# Reading a minibinder interface on an S-adenosylmethionine decarboxylase related protein

The surface covered by this 77-residue minibinder was mostly a face of β-strands, with a few adjoining loops, on an S-adenosylmethionine decarboxylase related protein from Acidaminococcus. The binder's second and third helices lay against it. Nothing was measured at the bench: every structure and outcome here came from prediction.

Target sequence: MIGKGTQAALDMYRCAEDVVFDKEKIRDILEEAADRFSLKELALYATENDEGDDFCFVMLCTNGHLFLHVFPTYGYVEADIFTLESGANPEQVAVFLRQEFGPDQSKLTTLKRGDYGSIKDMKPQRKKMVKTMRRAKNAGAKLKKFMTWKNTKE

Starting binder: MDEEERRIRAAIRELERTDFDSPEEMAKAALDLYPKIKRALRRSNDDPERRWRLIQLLPELASVVTDLILEAAARAR

Structure prediction before any mutation:
């Protein structure tokens, strides 16, 4: 049973400088994501840069949310994408974000929130970031454009 | 213990119990917590167990935000 929706964690490394240093461009990217993927926006807020060079965006929607934590000097972006069952596919949103941010490498992990269980049912499958033949898969899997989370019990 | 970690956890629980008047207030509250977790993580590079505990707060906060959105959507109907 699929339940309430899907959550995806997207890590992007060495993103394009002209994007990660430009909060207005990032805002435009998030607004386009909402329009393109029918996310019904309620609010979009960004942290003010008051303690360093990193900042966050939160877009709240009636059918999901997007959270970004951006570290411009490292070109690193952490994204948390959640969509309700009737909303956009978070993997499609992640593909769009990858295209706009232009990272050299990214990782995508998906979690289905089907039974509305405890936090433990949502914990990432962390085995030092489960390794597969990601390089060979990425070379042959550029057509797929996604990192697939391997179901590994640790 | 880490008083900072306890304070962050308490704030997440308080967020979960809050009856927000608007999605704007909810977004502002969530934005207050995410940077605090990230700053604590940056100060934990030499303490792997603390770093792991703090990393787990990100999906926990995301779950709370999701639940609040769903609750608000239900009440709007």
């Amino acid at each position: 049973m699929i339940g309430k929706g899907t959550q995806a964690a997207l890590d992007m490394y060495r993103c394009a400088e002209d994007v990660v240093f430009d909060k207005e461009k990032i805002r435009d990217i998030l607004e386009e994501a909402a329009d393109r993927f029918s996310l019904k926006e309620l609010a979009l807020y960004a942290t003010e840069n008051d303690e360093g060079d990193d900042f966050c965006f939160v877009m709240l929607c009636t059918n999901g949310h997007l959270f970004l934590h951006v570290f411009p000097t490292y070109g690193y972006v952490e994204a948390d994408i959640f969509t309700l069952e009737s909303g956009a596919n978070p993997e499609q949103v992640a593909v769009f974000l990858r295209q706009e941010f232009g990272p050299d490498q990214s990782k995508l992990t998906t979690l289905k929130r089907g039974d509305y269980g405890s936090i433990k049912d949502m914990k990432p499958q962390r085995k030092k970031m489960v390794k597969t033949m990601r390089r060979a898969k990425n070379a042959g899997a550029k057509l797929k454009k996604f990192m697939t989370w391997k179901n590994t019990k640790e | 213990m880490d008083e900072e970690e306890r304070r962050i956890r308490a704030a997440i629980r308080e967020l979960e119990r809050t009856d927000f008047d608007s999605p704007e207030e909810m977004a502002k509250a969530a934005l207050d917590l995410y940077p605090k977790i990230k700053r604590a993580l940056r100060r934990s590079n030499d303490d792997p167990e603390r770093r792991w505990r703090l990393i787990q707060l990100l999906p926990e906060l995301a779950s709370v935000v999701t639940d609040l959105i769903l609750e608000a959507a239900a009440r709007a109907r």

A script chose the swaps, all in the binder. Each trial was compared with the parent, meaning the best design up to that point.

## Trial 1: Ala62→Ser

Ala62, on helix 3, only grazed the target's Gln7, His65 and Asp80. The swap ranked about level with the parent and was not kept. The variant could not be placed reliably, so the new hydroxyl's role was unclear.

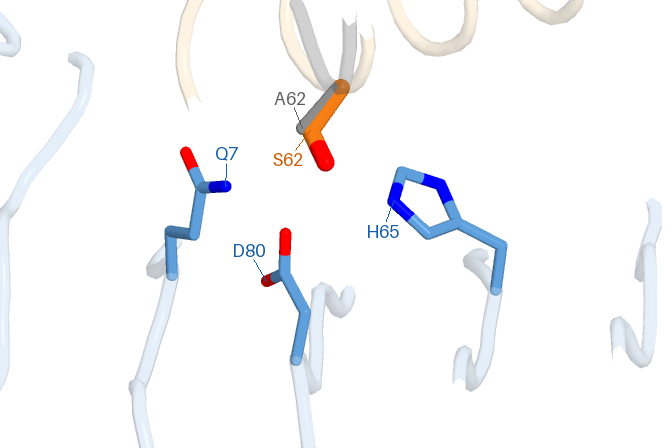
Ala62→Ser on the parent's pose, with the old side chain gray, the new one orange, and target Gln7, His65 and Asp80 blue. Only one of the repeated predictions is pictured each time, with dashes for its possible hydrogen bonds; the text goes by what most predictions agree on, which may be fewer bonds.

## Trial 2: Tyr34→Glu + Ile69→Ala

Tyr34, on helix 2, rested against target Phe67, and Ile69, on helix 3, against target His65. The pair underperformed in silico and gave no dependable pose. Both swaps removed nonpolar surface, so either could have been responsible.

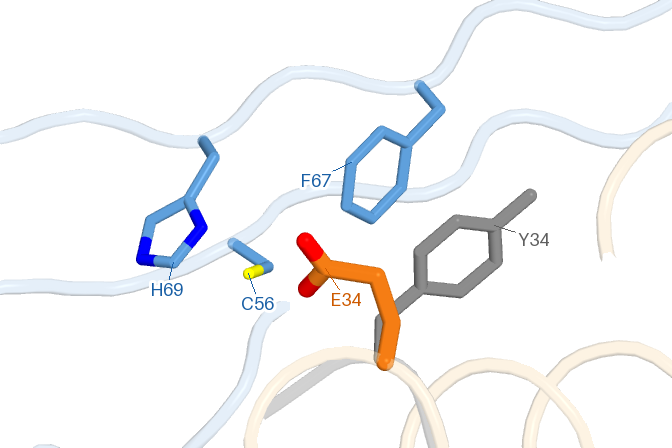
Tyr34→Glu on the parent's pose, with target Cys56, Phe67 and His69.

## Trial 3: Leu31→Met + Pro59→Ser

Leu31, on helix 2, nestled among the target's Tyr45, Thr47, Cys56 and Val58, while Pro59, on helix 3, had no consistent partner. The calculation was roughly indifferent, and the parent stayed. The variant's placement was too uncertain to interpret.

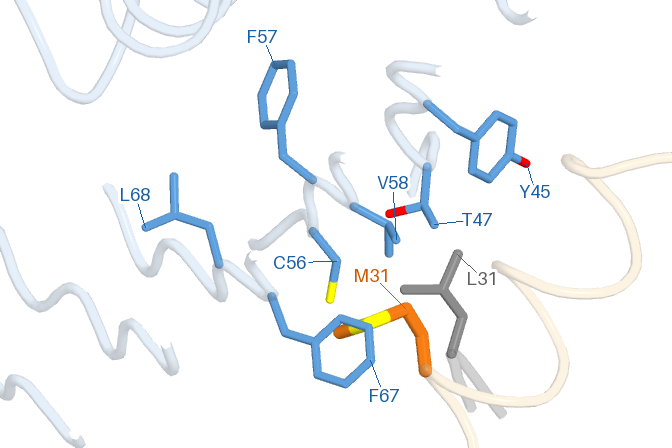
Leu31→Met with target Tyr45, Thr47, Cys56, Phe57, Val58, Phe67 and Leu68.

## Trial 4: Met26→Glu

Met26, on helix 2, leaned on target Leu60. This swap was expected to hurt. No trustworthy pose emerged, but a carboxylate is a plausible misfit against a leucine, which cannot compensate for buried charge.

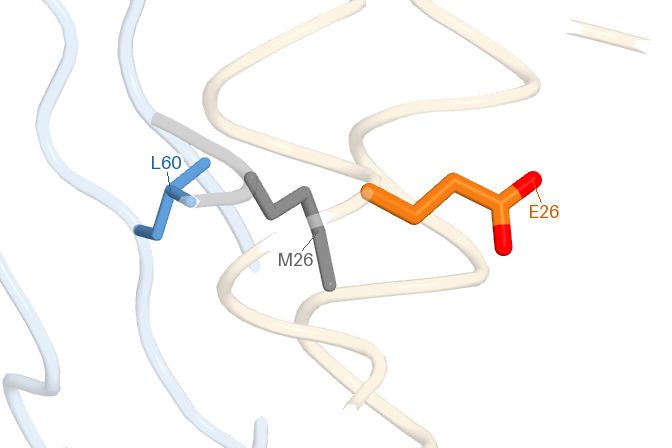
Met26→Glu on the parent's pose, beside target Leu60.

## Trial 5: Pro59→Leu

Pro59 made no lasting contact with the target. Leucine outperformed it in silico, and this variant became the parent.

Leu59 lay against the target's Gln7 and Arg113, and its backbone hydrogen-bonded to Arg113. As the binder shifted, its Thr66 gained a hydrogen bond to target His65, and its Ile69 reached target Leu60. The longer nonpolar side chain probably filled unused space, and losing proline may also have steadied the helix.

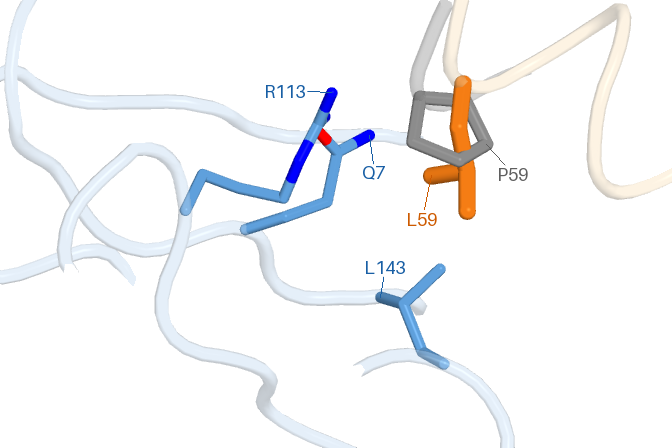
Pro59→Leu with target Gln7, Arg113 and Leu143, the old binder overlaid on the new pose.

## Trial 6: Pro23→Val + Asp67→Phe

Pro23, on helix 2, touched target Leu42, and Asp67, on helix 3, now sat against target Ile2. The combination ranked worse. With its pose unresolved, contacts offered no explanation.

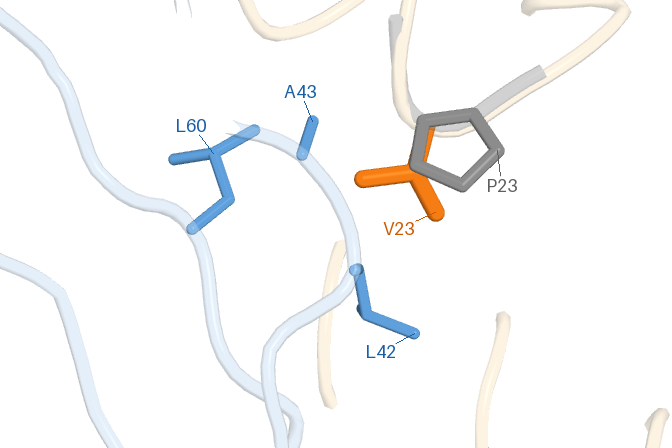
Pro23→Val on the parent's pose, with target Leu42, Ala43 and Leu60.

## Trial 7: Leu31→Val

In this parent, Leu31 was surrounded by the target's Tyr45, Ala46, Thr47, Cys56, Phe57, Val58 and Phe67. Valine was disfavored by the calculation. It no longer reached Ala46, Phe57 or Phe67, the pose moved, and the binder's Ala30 also left Phe67. The shorter side chain seemingly underfilled the site.

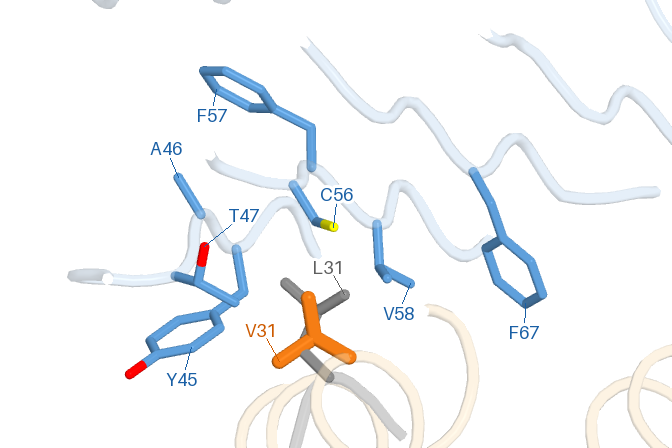
Leu31→Val among target Tyr45, Ala46, Thr47, Cys56, Phe57, Val58 and Phe67.

## Trial 8: Leu31→Phe

The same leucine, bedded between the target's Tyr45 and Phe67, was exchanged for an aromatic residue. The variant underperformed badly in silico and could not be docked with confidence. A rigid ring may have been too bulky, suggesting that shape mattered as well as hydrophobicity.

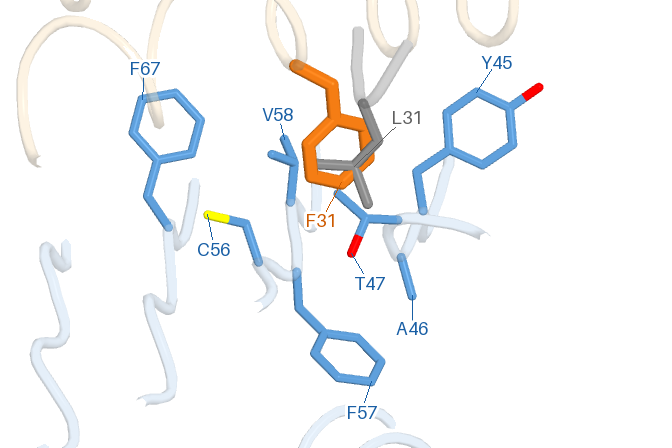
Leu31→Phe among target Tyr45, Ala46, Thr47, Cys56, Phe57, Val58 and Phe67.

## Trial 9: Ala62→Ser

With Leu59 in place, Ala62 made a backbone hydrogen bond to target His65. This time serine was strongly favored by the calculation and was carried forward.

Ser62 hydrogen-bonded to the target's Gln7 and His65, although the binder's Thr66 gave up its own bond to His65. The same swap had been neutral in trial 1, so the shift that came with Leu59 probably positioned the hydroxyl to bridge these polar residues.

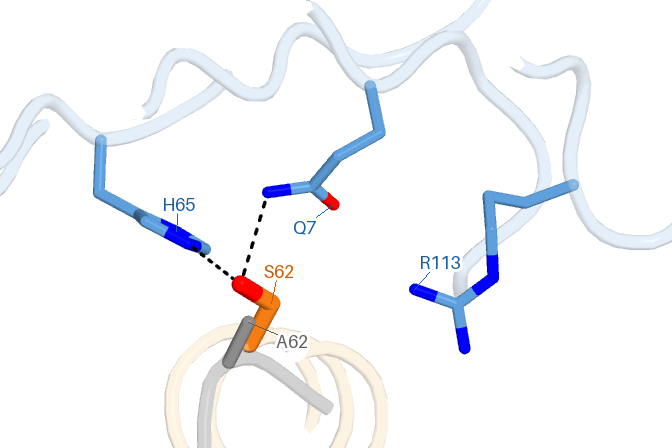
Ala62→Ser with target Gln7, His65 and Arg113.

## Trial 10: Leu31→His + Arg42→Gln

Leu31 filled its largely nonpolar site. Arg42, further along helix 2, hydrogen-bonded to target His69, lay on Phe71 and formed a salt bridge with Glu78. Together the swaps ranked far worse.

The binder adopted a different pose, with His31 packing and hydrogen-bonding only with target Tyr45, and Gln42 touching target Glu48. A polar ring may have suited the leucine's site poorly, though the swaps could not be separated.

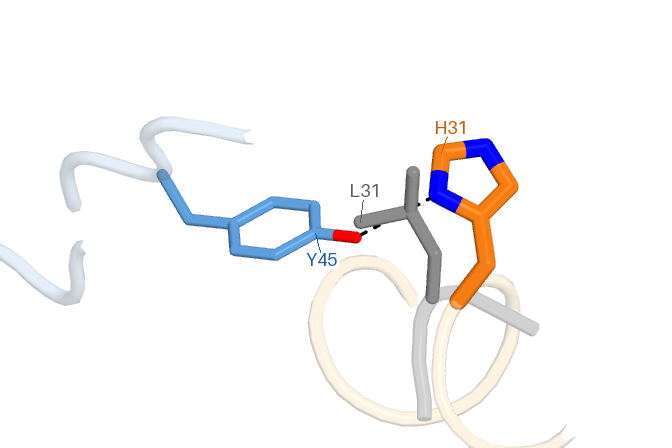
Leu31→His with target Tyr45, the old binder overlaid on the new pose.

## Trial 11: Tyr34→Phe + Asp67→Glu

Tyr34 contacted the target's Cys56, Phe67 and Asp80, hydrogen-bonding to the last, while Asp67 just brushed target Ile2. The pair was expected to hurt considerably.

Phe34 kept only Phe67, and Glu67 settled against Ile2. Elsewhere, the binder's Trp52 and Ile69 gained contacts, while its Ala30, Leu31 and Val65 lost some. The missing hydroxyl was a likely cause, but it was not tested alone.

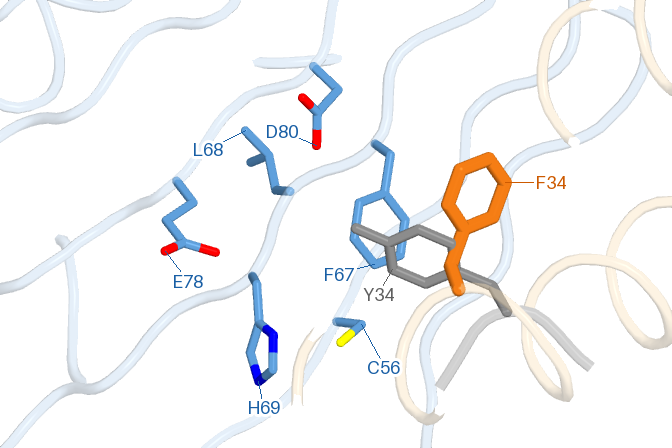
Tyr34→Phe with target Cys56, Phe67, Leu68, His69, Glu78 and Asp80.

## Trial 12: Ile55→Arg + Asp67→Asn

On helix 3, Ile55 had no regular target partner, and Asp67 only skimmed target Ile2. This design ranked better and replaced the parent.

Arg55 found no steady partner either, and Asn67 lightly touched the target's Met1, Ile2 and Gly3. The pose shifted: binder Tyr34 reached target Leu68, binder Arg39 formed a salt bridge with target Asp54, and binder Val65 moved from target His65 to Leu60. The binder's Ala30 left target Phe67. The swapped residues' own contacts did not explain the gain.

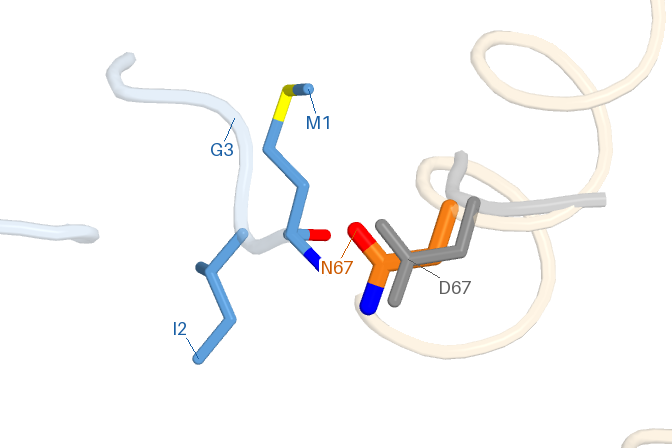
Asp67→Asn beside target Met1, Ile2 and Gly3.

## Trial 13: Ser62→Glu + Ile69→Tyr

Ser62 bridged the target's Gln7 and His65, and Ile69 lay against the target's Leu42 and Thr62. The calculation heavily disfavored the pair and yielded no reliable pose. Both replacements were larger, so crowding at either site was possible.

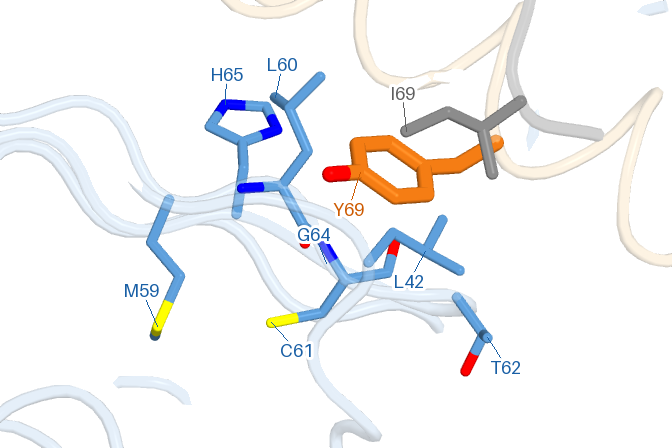
Ile69→Tyr on the parent's pose, with target Leu42, Met59, Leu60, Cys61, Thr62, Gly64 and His65.

## Trial 14: Glu24→Phe + Leu31→Pro

Glu24, on helix 2, touched target Tyr45, while Leu31 spanned the target strands carrying Tyr45 and Val58. The variant ranked much worse, and its position was uncertain. Proline could have both kinked the helix and left the site underfilled, although Phe24 may have contributed.

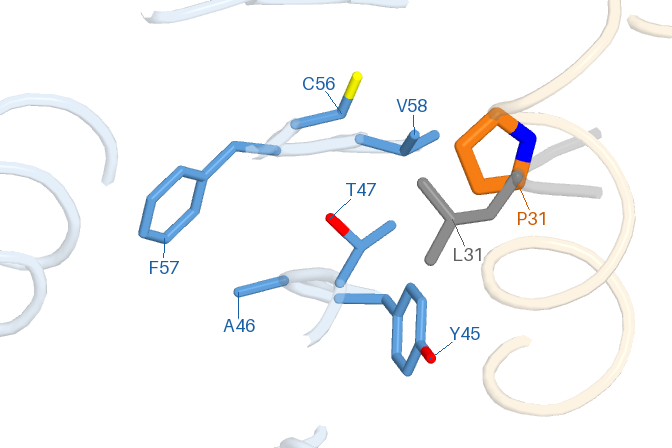
Leu31→Pro with target Tyr45, Ala46, Thr47, Cys56, Phe57 and Val58.

## Trial 15: Pro35→Gly + Arg42→Val

On helix 2, Pro35 rested on target Cys56, and Arg42 now contacted only target Phe71. These swaps were expected to help, and both were kept.

Gly35 scarcely reached Cys56, while Val42 maintained the contact with Phe71. In the shifted pose, the binder's Ala30 and Val65 regained target Phe67 and His65, respectively, though binder Tyr34, Lys38 and Val65 each shed some other packing. Removing proline may have let the helix settle, or valine may have suited the aromatic ring, but neither swap was isolated.

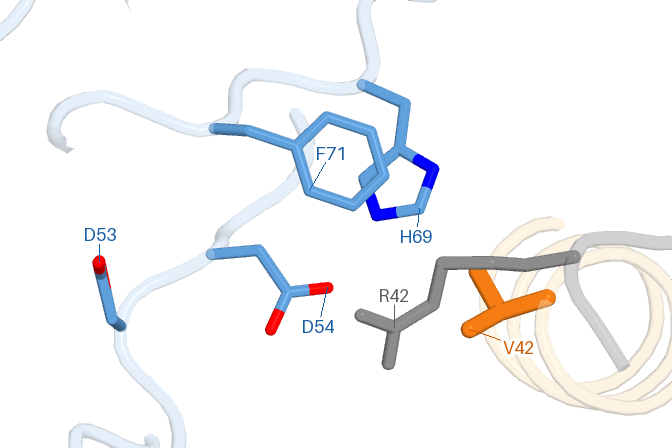
Arg42→Val with target Asp53, Asp54, His69 and Phe71.

## Trial 16: Val65→Ala

Val65, on helix 3, pressed against target His65. Alanine underperformed by a wide margin in silico. It hardly touched the histidine, and the binder moved, suggesting that valine's branches had helped to seat this helix.

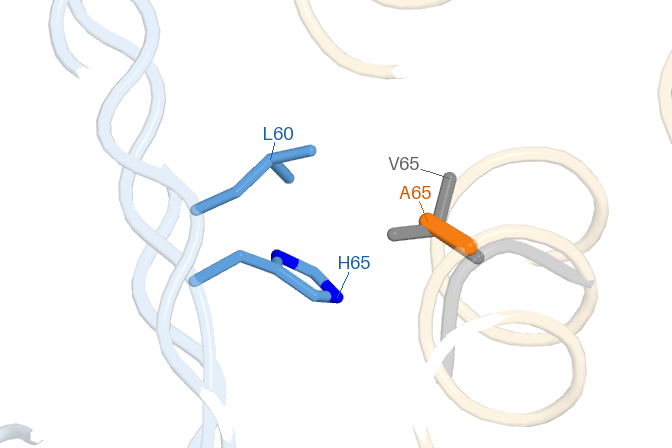
Val65→Ala beside target Leu60 and His65.

## Trial 17: Lys38→Thr

Lys38, on helix 2, lay along target His69 and formed a salt bridge with target Glu78. Threonine was disfavored by the calculation.

Thr38 touched and hydrogen-bonded to His69, but the salt bridge was gone. The binder's Tyr34 also turned toward His69 and traded its hydrogen bond with target Asp80 for bonds to Glu78. The new interactions apparently did not make up for those lost.

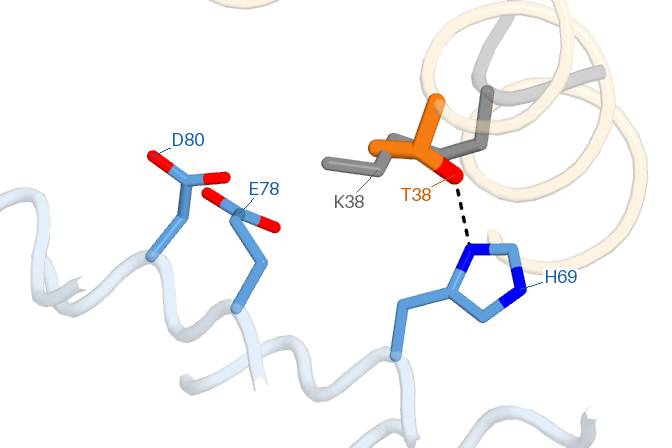
Lys38→Thr with target His69, Glu78 and Asp80.

## The final design

The best design came from trial 15 and carried Pro35→Gly + Arg42→Val + Ile55→Arg + Pro59→Leu + Ala62→Ser + Asp67→Asn. It ranked far better than the start, with a confidently predicted interface, though whether it binds remained unknown.

Final binder: MDEEERRIRAAIRELERTDFDSPEEMAKAALDLYGKIKRALVRSNDDPERRWRLRQLLLELSSVVTNLILEAAARAR

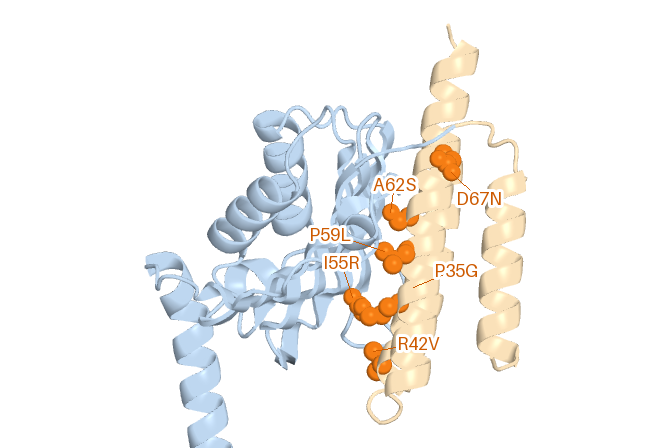
The final complex, with the target pale blue, the binder pale orange, and side chains that differ from the start as orange spheres.

## What this target wants from a binder

On helix 2, the predictions favored leucine at position 31, fitted to the target's Tyr45, Cys56 and Val58. Valine and phenylalanine fared worse, as did pairs containing histidine or proline, while methionine was neutral in an early, poorly defined pair. Methionine was preferred to glutamate at 26, against target Leu60. Toward the target's acidic residues, the calculation favored a long, positive Lys38 for Glu78 and, on evidence from paired swaps, Tyr34 with its hydroxyl for Asp80.

On helix 3, the predictions favored a nonpolar Leu59 against target Gln7 and Arg113 and, with that in place, a small polar Ser62 bridging target Gln7 and His65. Position 65 was best left with valine's bulk against that histidine. Ile69 also appeared worth keeping, though it was changed only in pairs.

The predictions thus argued against shrinking close-packed side chains, forcing a ring into position 31, placing charge against target Leu60, and giving up the binder's bonds to target Glu78 and Asp80.